The target is large ribosomal subunit protein bL21 from Bacillota.

Target sequence: MYAVIVTGGKQFKVSEGDELEVEKLDAQVGDKVEIQYILKVDGEGMSTQTGVVTAEVLEHGKGDKIVVFKYKAKKNERRKNGHRQPFTRIRITSIA

Starting nanobody binder, numbered sequentially along its chain: EVQLVESGGGLVQAGGSLRLSCVASGITLGNGLVAWYRQPPGNERDWVATIYGDMTFYADSVKGRFTVSRDNAKNTLYLQMNSLEPEDTATYYCWDKRYNIWGQGTLVTVSS

In silico complex, binder last:
Amino acid sequence: MYAVIVTGGKQFKVSEGDELEVEKLDAQVGDKVEIQYILKVDGEGMSTQTGVVTAEVLEHGKGDKIVVFKYKAKKNERRKNGHRQPFTRIRITSIA
Amino acid sequence: EVQLVESGGGLVQAGGSLRLSCVASGITLGNGLVAWYRQPPGNERDWVATIYGDMTFYADSVKGRFTVSRDNAKNTLYLQMNSLEPEDTATYYCWDKRYNIWGQGTLVTVSS
């Protein structure tokens, strides 16, 4: 069984026990949050009726993105780090 | 007038392939949720596959054998069916979630 959730403008295919990083949530580590799913698949069946996944907030953080400008002709070793993306790590605990 | 029209069904031997089409008119399929269902003779309508945006989802019984896709330029949903088995014999329907409409169905018969 899995569901498709939308959070932070991104879609995620999730099952119970999955851990994933999503756009930062306004919640404390250890909180349980509910996220609506668009659809749920259970073997041979698909449902688009309203429902939620429940997840536990595991941590908050910021990721690094590296945006690299490389100019062979200039021999310039300039690097430009990308914008850090705030994230929340969650574990899916149930799909209702 | 909003309408879904399936085509491409027919008789095929086990192990064979077919491609079904579902042409939409009066609506644009876009990135919406659109699905294939099938109804075996004397049975209820079963879910087969769904496309939503660029994501695809399949019933376990068809995973690895069937591929759902969408061509927005032609406003058409496709179902590529490979390695067909007699148990795949059914009338196949397409369904659009937004308008909750069904096509008329196209019959697929898989002979052993």
């Amino acid at each position: 069984m899995y569901a498709v959730i939308v959070t932070g403008g991104k879609q995620f295919k999730v099952s119970e026990g999955d851990e994933l990083e999503v756009e930062k949530l306004d919640a404390q580590v250890g909180d349980k949050v509910e996220i609506q799913y668009i659809l749920k698949v259970d073997g041979e069946g698909m449902s688009t009726q309203t429902g939620v996944v429940t997840a536990e907030v595991l941590e908050h953080g910021k990721g690094d993105k590296i945006v690299v400008f490389k100019y062979k002709a200039k021999k310039n070793e300039r690097r430009k780090n990308g914008h850090r993306q705030p994230f929340t790590r969650i574990r899916i605990t149930s799909i209702a | 007038e909003v309408q879904l029209v399936e085509s491409g069904g027919g008789l095929v031997q086990a192990g064979g392939s077919l491609r079904l089409s579902c042409v939409a008119s009066g609506i644009t399929l876009g990135n919406g949720l659109v699905a294939w269902y099938r109804q075996p003779p004397g049975n209820e309508r079963d879910w087969v596959a769904t496309i939503y945006g660029d994501m695809t989802f399949y019933a376990d019984s068809v995973k690895g054998r069937f591929t759902v896709s969408r061509d927005n330029a032609k406003n058409t949903l496709y179902l590529q069916m490979n390695s067909l088995e007699p148990e795949d014999t059914a009338t196949y329907y397409c369904w659009d979630k937004r308008y909750n409409i069904w096509g008329q169905g196209t019959l697929v018969t898989v002979s052993s």

All structures and outcomes here come from computation, and none has been measured by experiment.

## Round 1: W95F

The binder's W95, in CDR3, only grazes target M46 and T48. Does W95F leave predicted binding better or worse than in the starting design, the first reference?

Worse, so the reference stands. F95 keeps no steady contact with the target, which suggests that the smaller ring falls short of a surface that tryptophan just reaches.

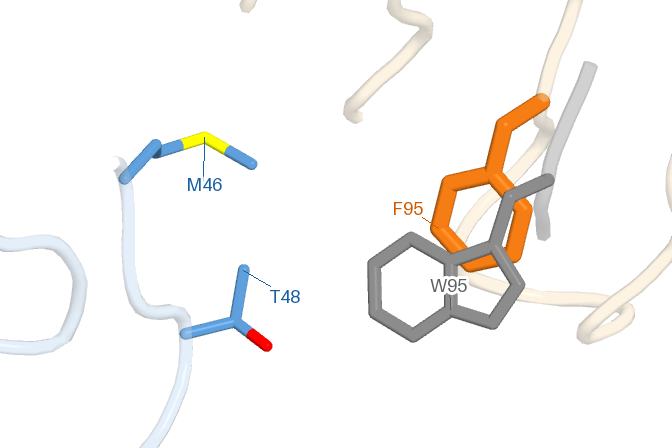
W95F beside target M46 and T48, with the old side chain in gray, the new one in orange and target residues in blue. Each close-up shows one of several predicted models, with close polar atoms joined by dashes; a bond that most other predictions lack is treated as absent in the text.

## Round 2: T50D/Y52F

In the binder's CDR2, T50 rests against target M46 and Y52 against target I38. Might the T50D/Y52F variant be expected to bind more poorly?

Yes, far poorer binding is expected, and neither mutation is kept. The variant has no reliable placement on the target. A charged aspartate beside a nonpolar methionine may be costly, though the two effects cannot be separated.

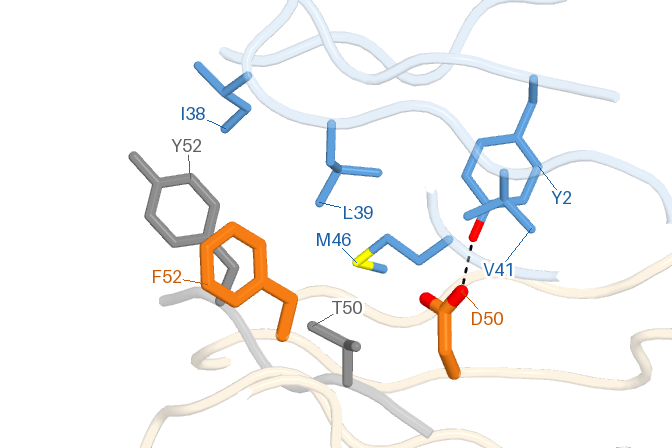
T50D/Y52F with target Y2, I38, L39, V41 and M46.

## Round 3: L33E/Y52L

The binder's L33, in CDR1, lies against target L39 and T48, while its Y52 meets target I38. Would L33E/Y52L disrupt binding?

Yes, predicted binding is severely disrupted, and the reference is unchanged. No dependable bound structure emerges. Glutamate would bring a charge to a largely hydrophobic patch, a plausible penalty, but losing the ring at position 52 could also contribute.

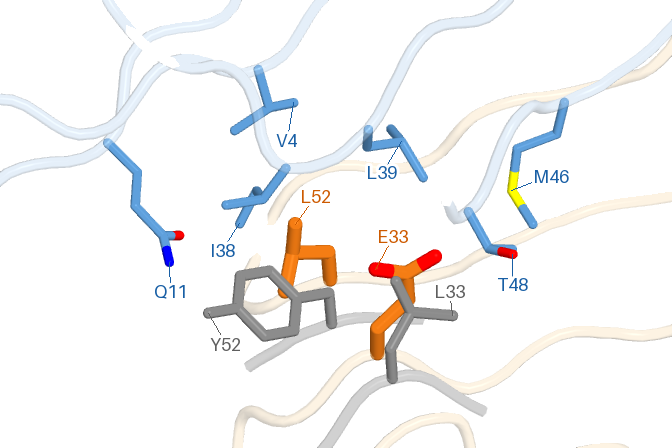
L33E/Y52L near target I38, L39, M46 and T48.

## Round 4: Y52E/F57Y

The binder's F57, in CDR2, covers target Y2, V4 and L39, and its Y52 touches target I38. If Y52E/F57Y went into the binder, would the complex be more or less stable?

Much less stable, by prediction, so both mutations are dropped. The variant's position is too uncertain to assign contacts. Both changes add polarity against nonpolar side chains, which probably offer little in return for displaced water.

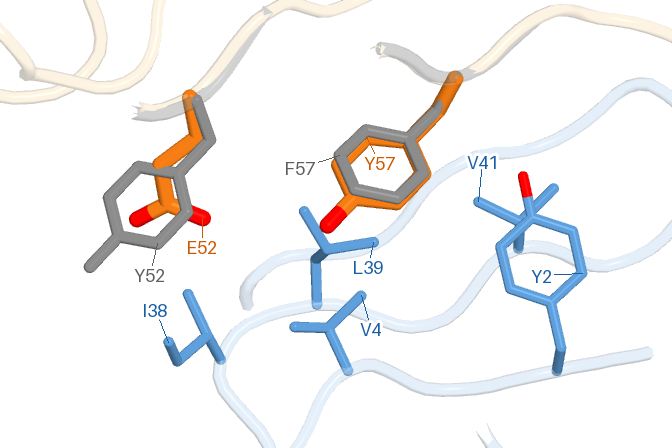
Y52E/F57Y laid onto the reference pose, with target Y2, V4, I38 and L39.

## Round 5: G30S/Y52D/K97G/R98E

The binder's Y52 contacts target I38, and its K97, in CDR3, contacts target T48. Its G30 in CDR1 and R98 in CDR3 have no steady partners. Is binding better or worse with G30S/Y52D/K97G/R98E?

It is predicted to be far worse, and the starting design remains the reference. No trustworthy pose is found. Removing the side chains that meet target I38 and T48 is a likely cause, but no single mutation can be blamed.

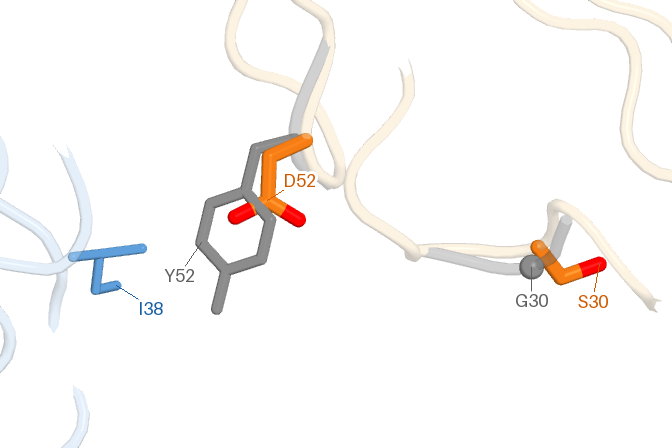
G30S and Y52D laid onto the reference pose, with target I38.

## Round 6: Y52F/F57L

The binder's Y52 leans on target I38, and its F57 on target Y2, V4 and L39. Might Y52F/F57L be expected to weaken binding?

No, it should bind better by prediction, and it becomes the reference. F52 keeps target I38 and adds Q11, while L57 holds target Y2 and L39 but gives up V4. Elsewhere, binder L33 loosens against target T48, and binder W47 and A59 lose their packing with target E44. The trimmer hydrophobic pair may let CDR2 settle more comfortably, though the credit belongs to the two together.

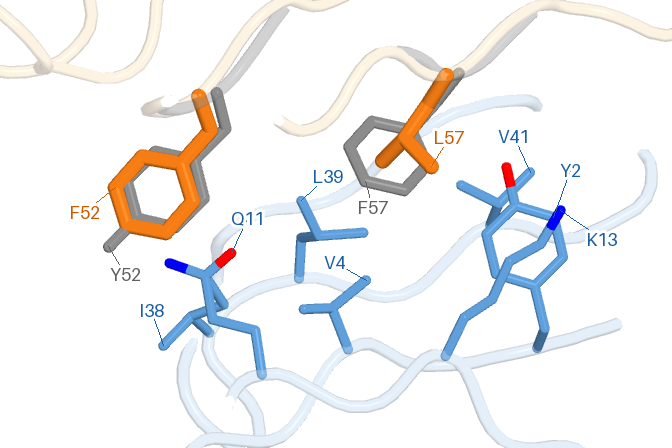
Y52F/F57L among target Y2, V4, Q11, I38 and L39.

## Round 7: L33F/L57V

The binder's L33 now only brushes target L39, M46 and T48, while its L57 sits against target Y2 and L39. Would L33F/L57V disrupt binding?

Yes, modelled binding weakens, and the pair is discarded. F33 presses against target I38, L39, M46 and T48, and V57 keeps both of leucine's partners. Binder M55 gains target F12 and K13, but binder T50 loses target M46. The added contacts do not explain the decline, and they show that touching more residues need not mean a better fit.

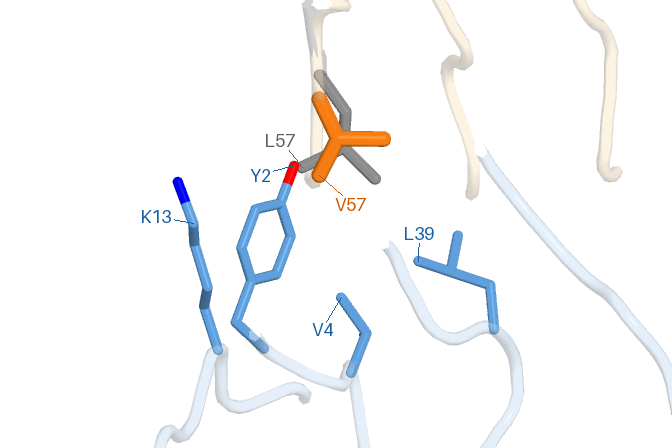
L57V with target Y2, V4, K13 and L39.

## Round 8: L57F/K97G

The binder's L57 meets target Y2 and L39, and its K97 meets target T48. With L57F/K97G, would the complex be more or less stable?

The computed complex is much less stable, so the reference holds. The binder cannot be placed with confidence. Phenylalanine is accommodated at position 57 in the starting design, which casts suspicion on the loss of lysine, although this round does not isolate it.

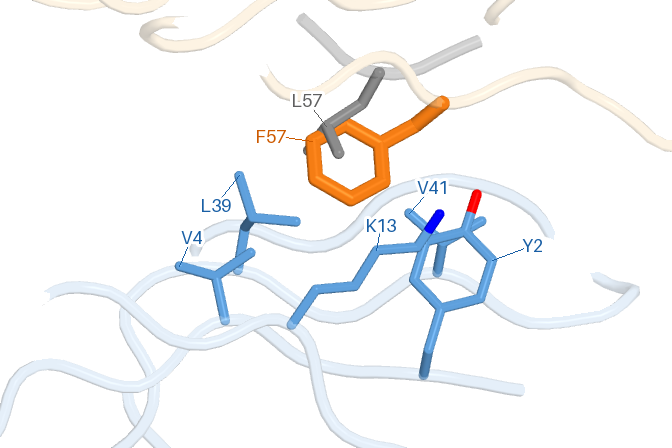
L57F with target Y2, V4, K13, L39 and V41.

## Round 9: Y58R

The binder's Y58, in CDR2, makes only glancing contact with target Y2. Does Y58R leave binding better or worse than in the reference?

Neither, as predicted binding is about equal, and Y58 stays. R58 skims target Y2 just as lightly, and binder K63 is no longer close to the like-charged target K13. Position 58 probably lies too near the edge of the interface for this swap to matter.

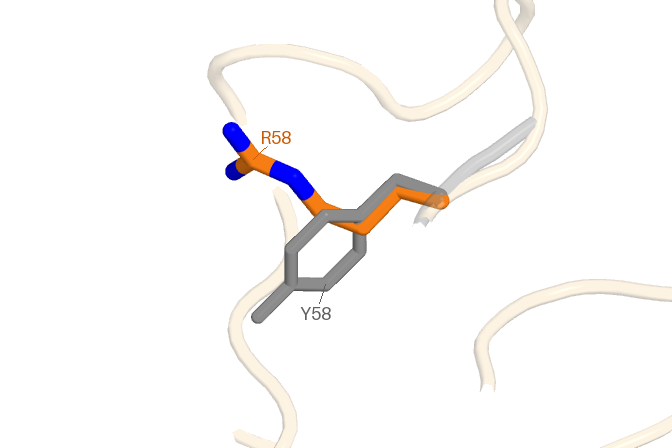
Y58R, with no target residue close enough to be drawn.

## Round 10: L33Y/T50A/F52L/Y58S

The binder's T50 contacts target M46, and its F52 contacts target Q11 and I38. More lightly, its L33 touches target L39, M46 and T48, and its Y58 touches target Y2. Might L33Y/T50A/F52L/Y58S be expected to bind more poorly?

Yes, much poorer binding is expected, and none of the mutations is carried forward. There is no reliable structure to inspect. Shrinking three CDR2 side chains while enlarging one in CDR1 may spoil the match in shape.

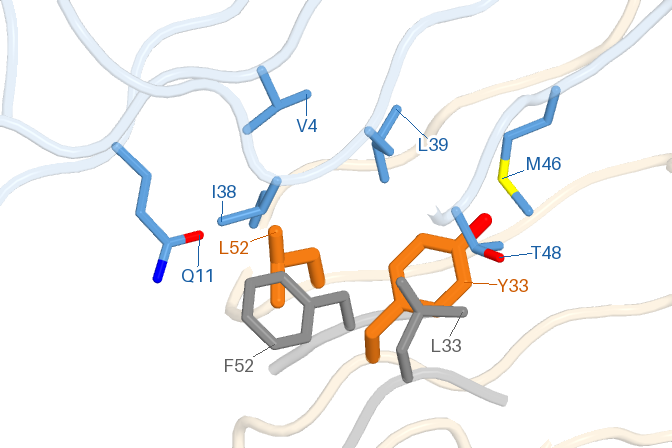
L33Y and F52L near target Q11, I38, L39, M46 and T48.

## Round 11: F52Y/M55L/L57F/K97G

In the binder's CDR2, F52 meets target Q11 and I38, M55 meets target V4, and L57 meets target Y2 and L39. Binder K97 rests on target T48. Would F52Y/M55L/L57F/K97G disrupt binding?

Yes, predicted binding falls sharply, and the reference is retained. Y52 adds target V4 and F57 adds target V4 and K13, but L55 only grazes target V4 and Q11, and G97 has no steady contact. The restored aromatics apparently cannot offset the losses at positions 55 and 97, and may carry a cost of their own.

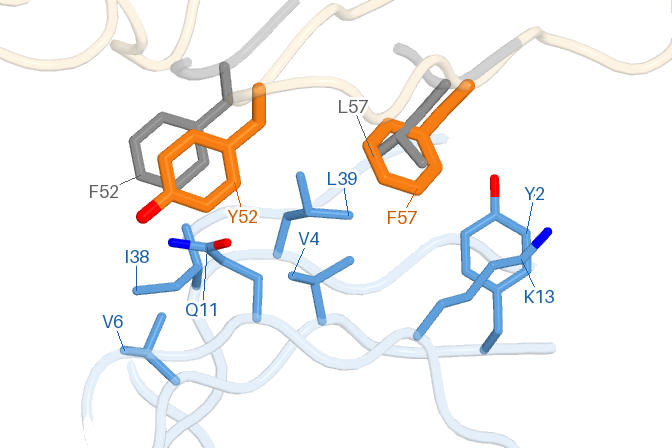
F52Y and L57F among target Y2, V4, Q11, K13, I38 and L39.

## Round 12: F52I

The ring of binder F52 lies against target Q11 and I38. If F52I went into the binder, would the complex be more or less stable?

More stable, according to the prediction, and I52 joins L57 in the new reference. Isoleucine touches the same two target residues only lightly, so the contacts do not account for the gain. A ring is evidently not essential here.

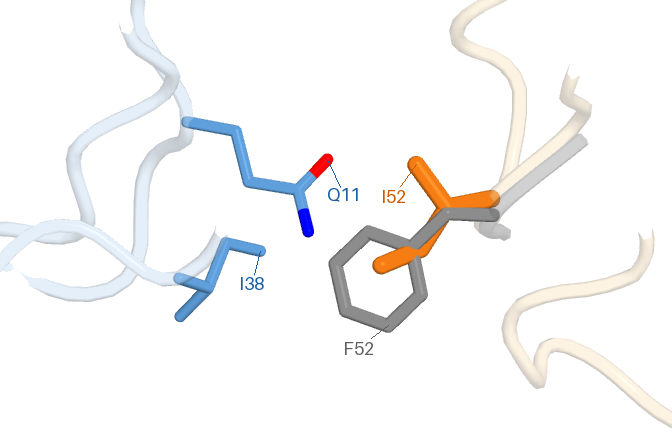
F52I beside target Q11 and I38.

## Round 13: K97G

The binder's K97 lies against target T48. With K97G alone, does the binder hold the target more or less tightly than the reference does?

Far less tightly in the model, so lysine stays. G97 makes no steady contact, and the binder shifts on the target. With the mutation isolated, a reasonable inference is that lysine's long side chain helps seat the binder, while glycine may also loosen CDR3. This loss could contribute to the outcomes of rounds 5, 8 and 11.

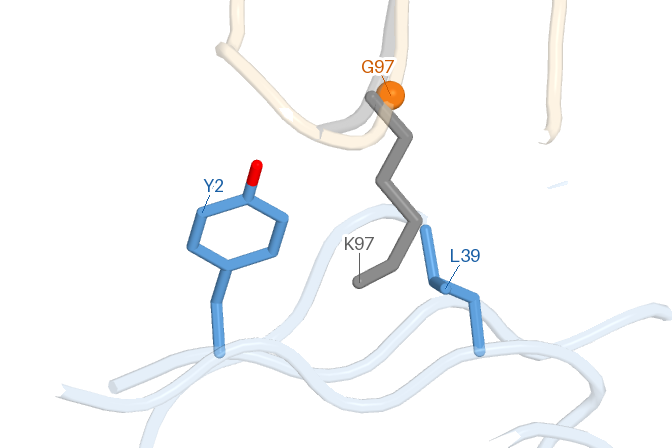
K97G with target Y2 and L39, the old binder laid onto the new pose.

## Round 14: I52V/L57G/Y58F/K97Y

The binder's L57 now contacts target Y2, K13 and L39, and its K97 contacts target T48. Its I52 brushes target Q11 and I38, and its Y58 brushes target Y2. Might I52V/L57G/Y58F/K97Y be expected to bind more poorly?

Yes, a large loss is expected, and the set is rejected. No convincing pose results. Glycine removes the whole hydrophobic side chain at position 57, a likely cost, though the other mutations may share the blame.

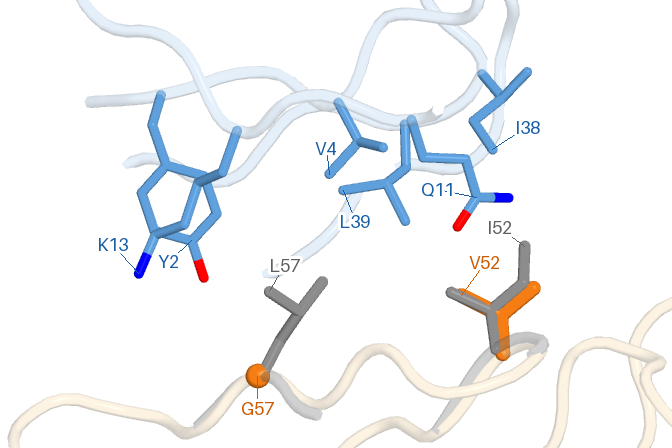
I52V and L57G laid onto the reference pose, with target Y2, Q11, K13, I38 and L39.

## Round 15: N31D/L57F/K97G/R98Y

The binder's N31, in CDR1, and R98 lack steady contacts. Its L57 meets target Y2, K13 and L39, and its K97 meets target T48. Would N31D/L57F/K97G/R98Y disrupt binding?

Yes, computed binding is badly disrupted, and the reference stands. The bound arrangement is uncertain. K97G is damaging alone in this same background, so it may be explanation enough.

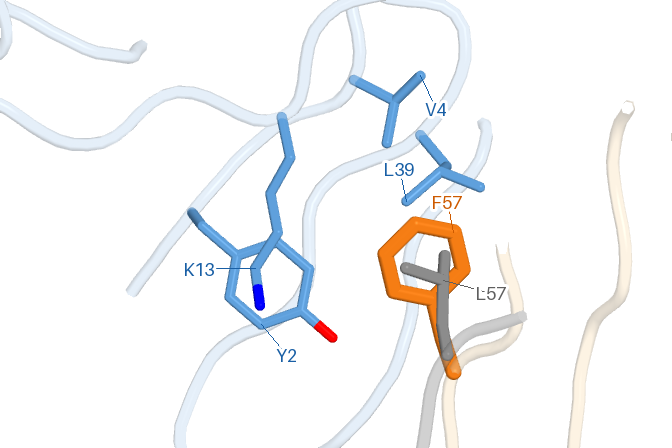
L57F beside target Y2, V4, K13 and L39.

## Round 16: L33Y/K97T

In the reference, binder L33 and K97 both rest against target T48. Would L33Y/K97T make the complex more or less stable?

Far less stable, as modelled, and neither mutation is kept. Y33 contacts target I38 instead, and the short T97 scarcely reaches target T48. Weakening both contacts with that threonine is a plausible cause.

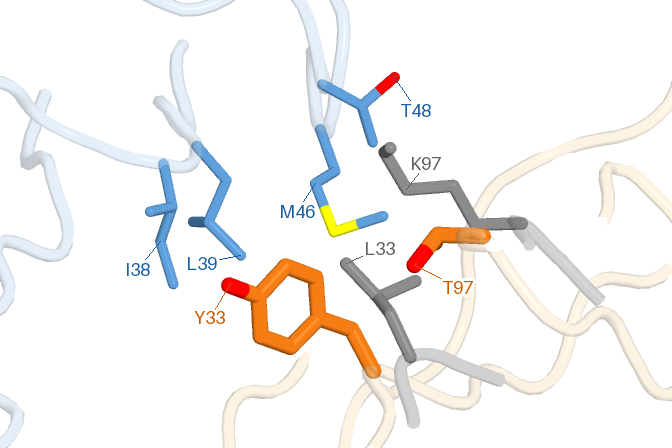
L33Y/K97T with target I38, L39, M46 and T48.

## Round 17: N31D/V34L/I52F/G53R

The binder's N31 and V34 in CDR1 and G53 in CDR2 have no steady contacts, and its I52 lightly touches target Q11 and I38. Does N31D/V34L/I52F/G53R leave binding better or worse?

Better, by prediction, and all four mutations enter the reference. R53 hydrogen-bonds to the backbone of target G9, and both lies against and hydrogen-bonds to target Q11. F52 nestles against target V6, Q11 and I38, while D31 and L34 make no steady contact. Arginine's reach and hydrogen-bond donors, next to a well-seated ring, probably explain the gain, though no mutation is tested alone.

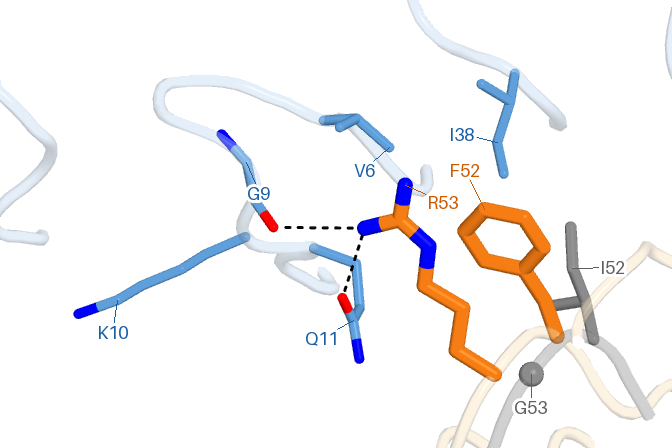
I52F and G53R with target V6, G9, K10, Q11 and I38.

## Round 18: R53E/K97E

The binder's R53 hydrogen-bonds to target G9 and Q11, and its K97 rests on target T48. Might R53E/K97E be expected to bind more poorly?

Yes, poorer binding is expected, so the reference keeps both basic residues. E53 retains a hydrogen bond to target Q11 but loses the packing there and the bond to target G9. E97 still lies against target T48, hinting that side-chain length supports this contact. Binder M55 loses target F12, binder W95 loses target T48, and binder K63 nears the like-charged target K13. Any of these changes could contribute.

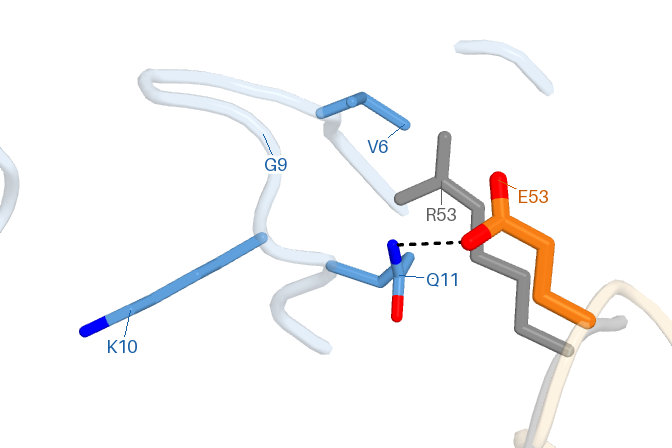
R53E with target V6, G9, K10 and Q11.

## Round 19: L33E/L57I

The binder's L33 contacts target L39, and its L57 contacts target Y2, K13 and L39. If L33E/L57I went into the binder, would the complex be more or less stable?

Much less stable, the prediction says, and both leucines remain. The variant finds no dependable pose. As in round 3, a charge beside target L39 is the likely problem, although isoleucine's different branching may also fit poorly.

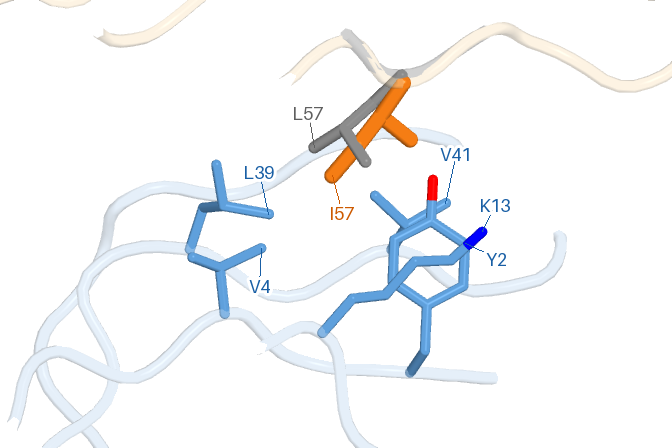
L57I laid onto the reference pose, with target Y2, V4, K13, L39 and V41.

## What the predictions favor

The best design is the reference from round 17. It carries N31D/V34L/Y52F/G53R/F57L relative to the start and is predicted to bind far better, with a confidently modelled interface.

Final sequence: EVQLVESGGGLVQAGGSLRLSCVASGITLGDGLLAWYRQPPGNERDWVATIFRDMTLYADSVKGRFTVSRDNAKNTLYLQMNSLEPEDTATYYCWDKRYNIWGQGTLVTVSS

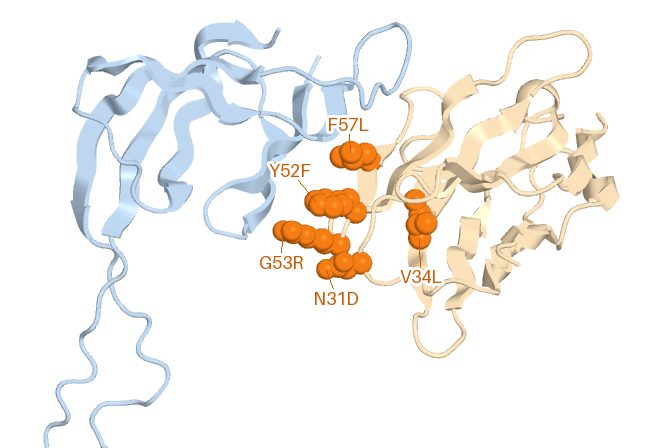
The whole final complex, with the target in pale blue, the binder in pale orange and side chains that differ from the start as orange spheres.

The predictions favor a mostly hydrophobic binder surface over the target's strands. In CDR2, L57 meets target Y2, K13 and L39, and M55 meets target V4, Q11, F12 and K13. Position 52 suits a nonpolar side chain near target I38, either isoleucine or, alongside R53, phenylalanine. R53 adds hydrogen bonds to target G9 and Q11.

Around these, binder L33 covers target L39, binder T50 meets target M46, and framework W47 lies over target V41, G45 and M46. Target T48 is best served by the large ring of binder W95 and the long side chain of binder K97.

The clearest things to avoid in the binder are glycine at 97 and the smaller phenylalanine at 95, each tested alone. With less certainty, because they appear only in combinations, the predictions also disfavor acidic residues at 33, 50, 52 and 53, aromatic rings at 33, and the tested replacements for leucine at 57.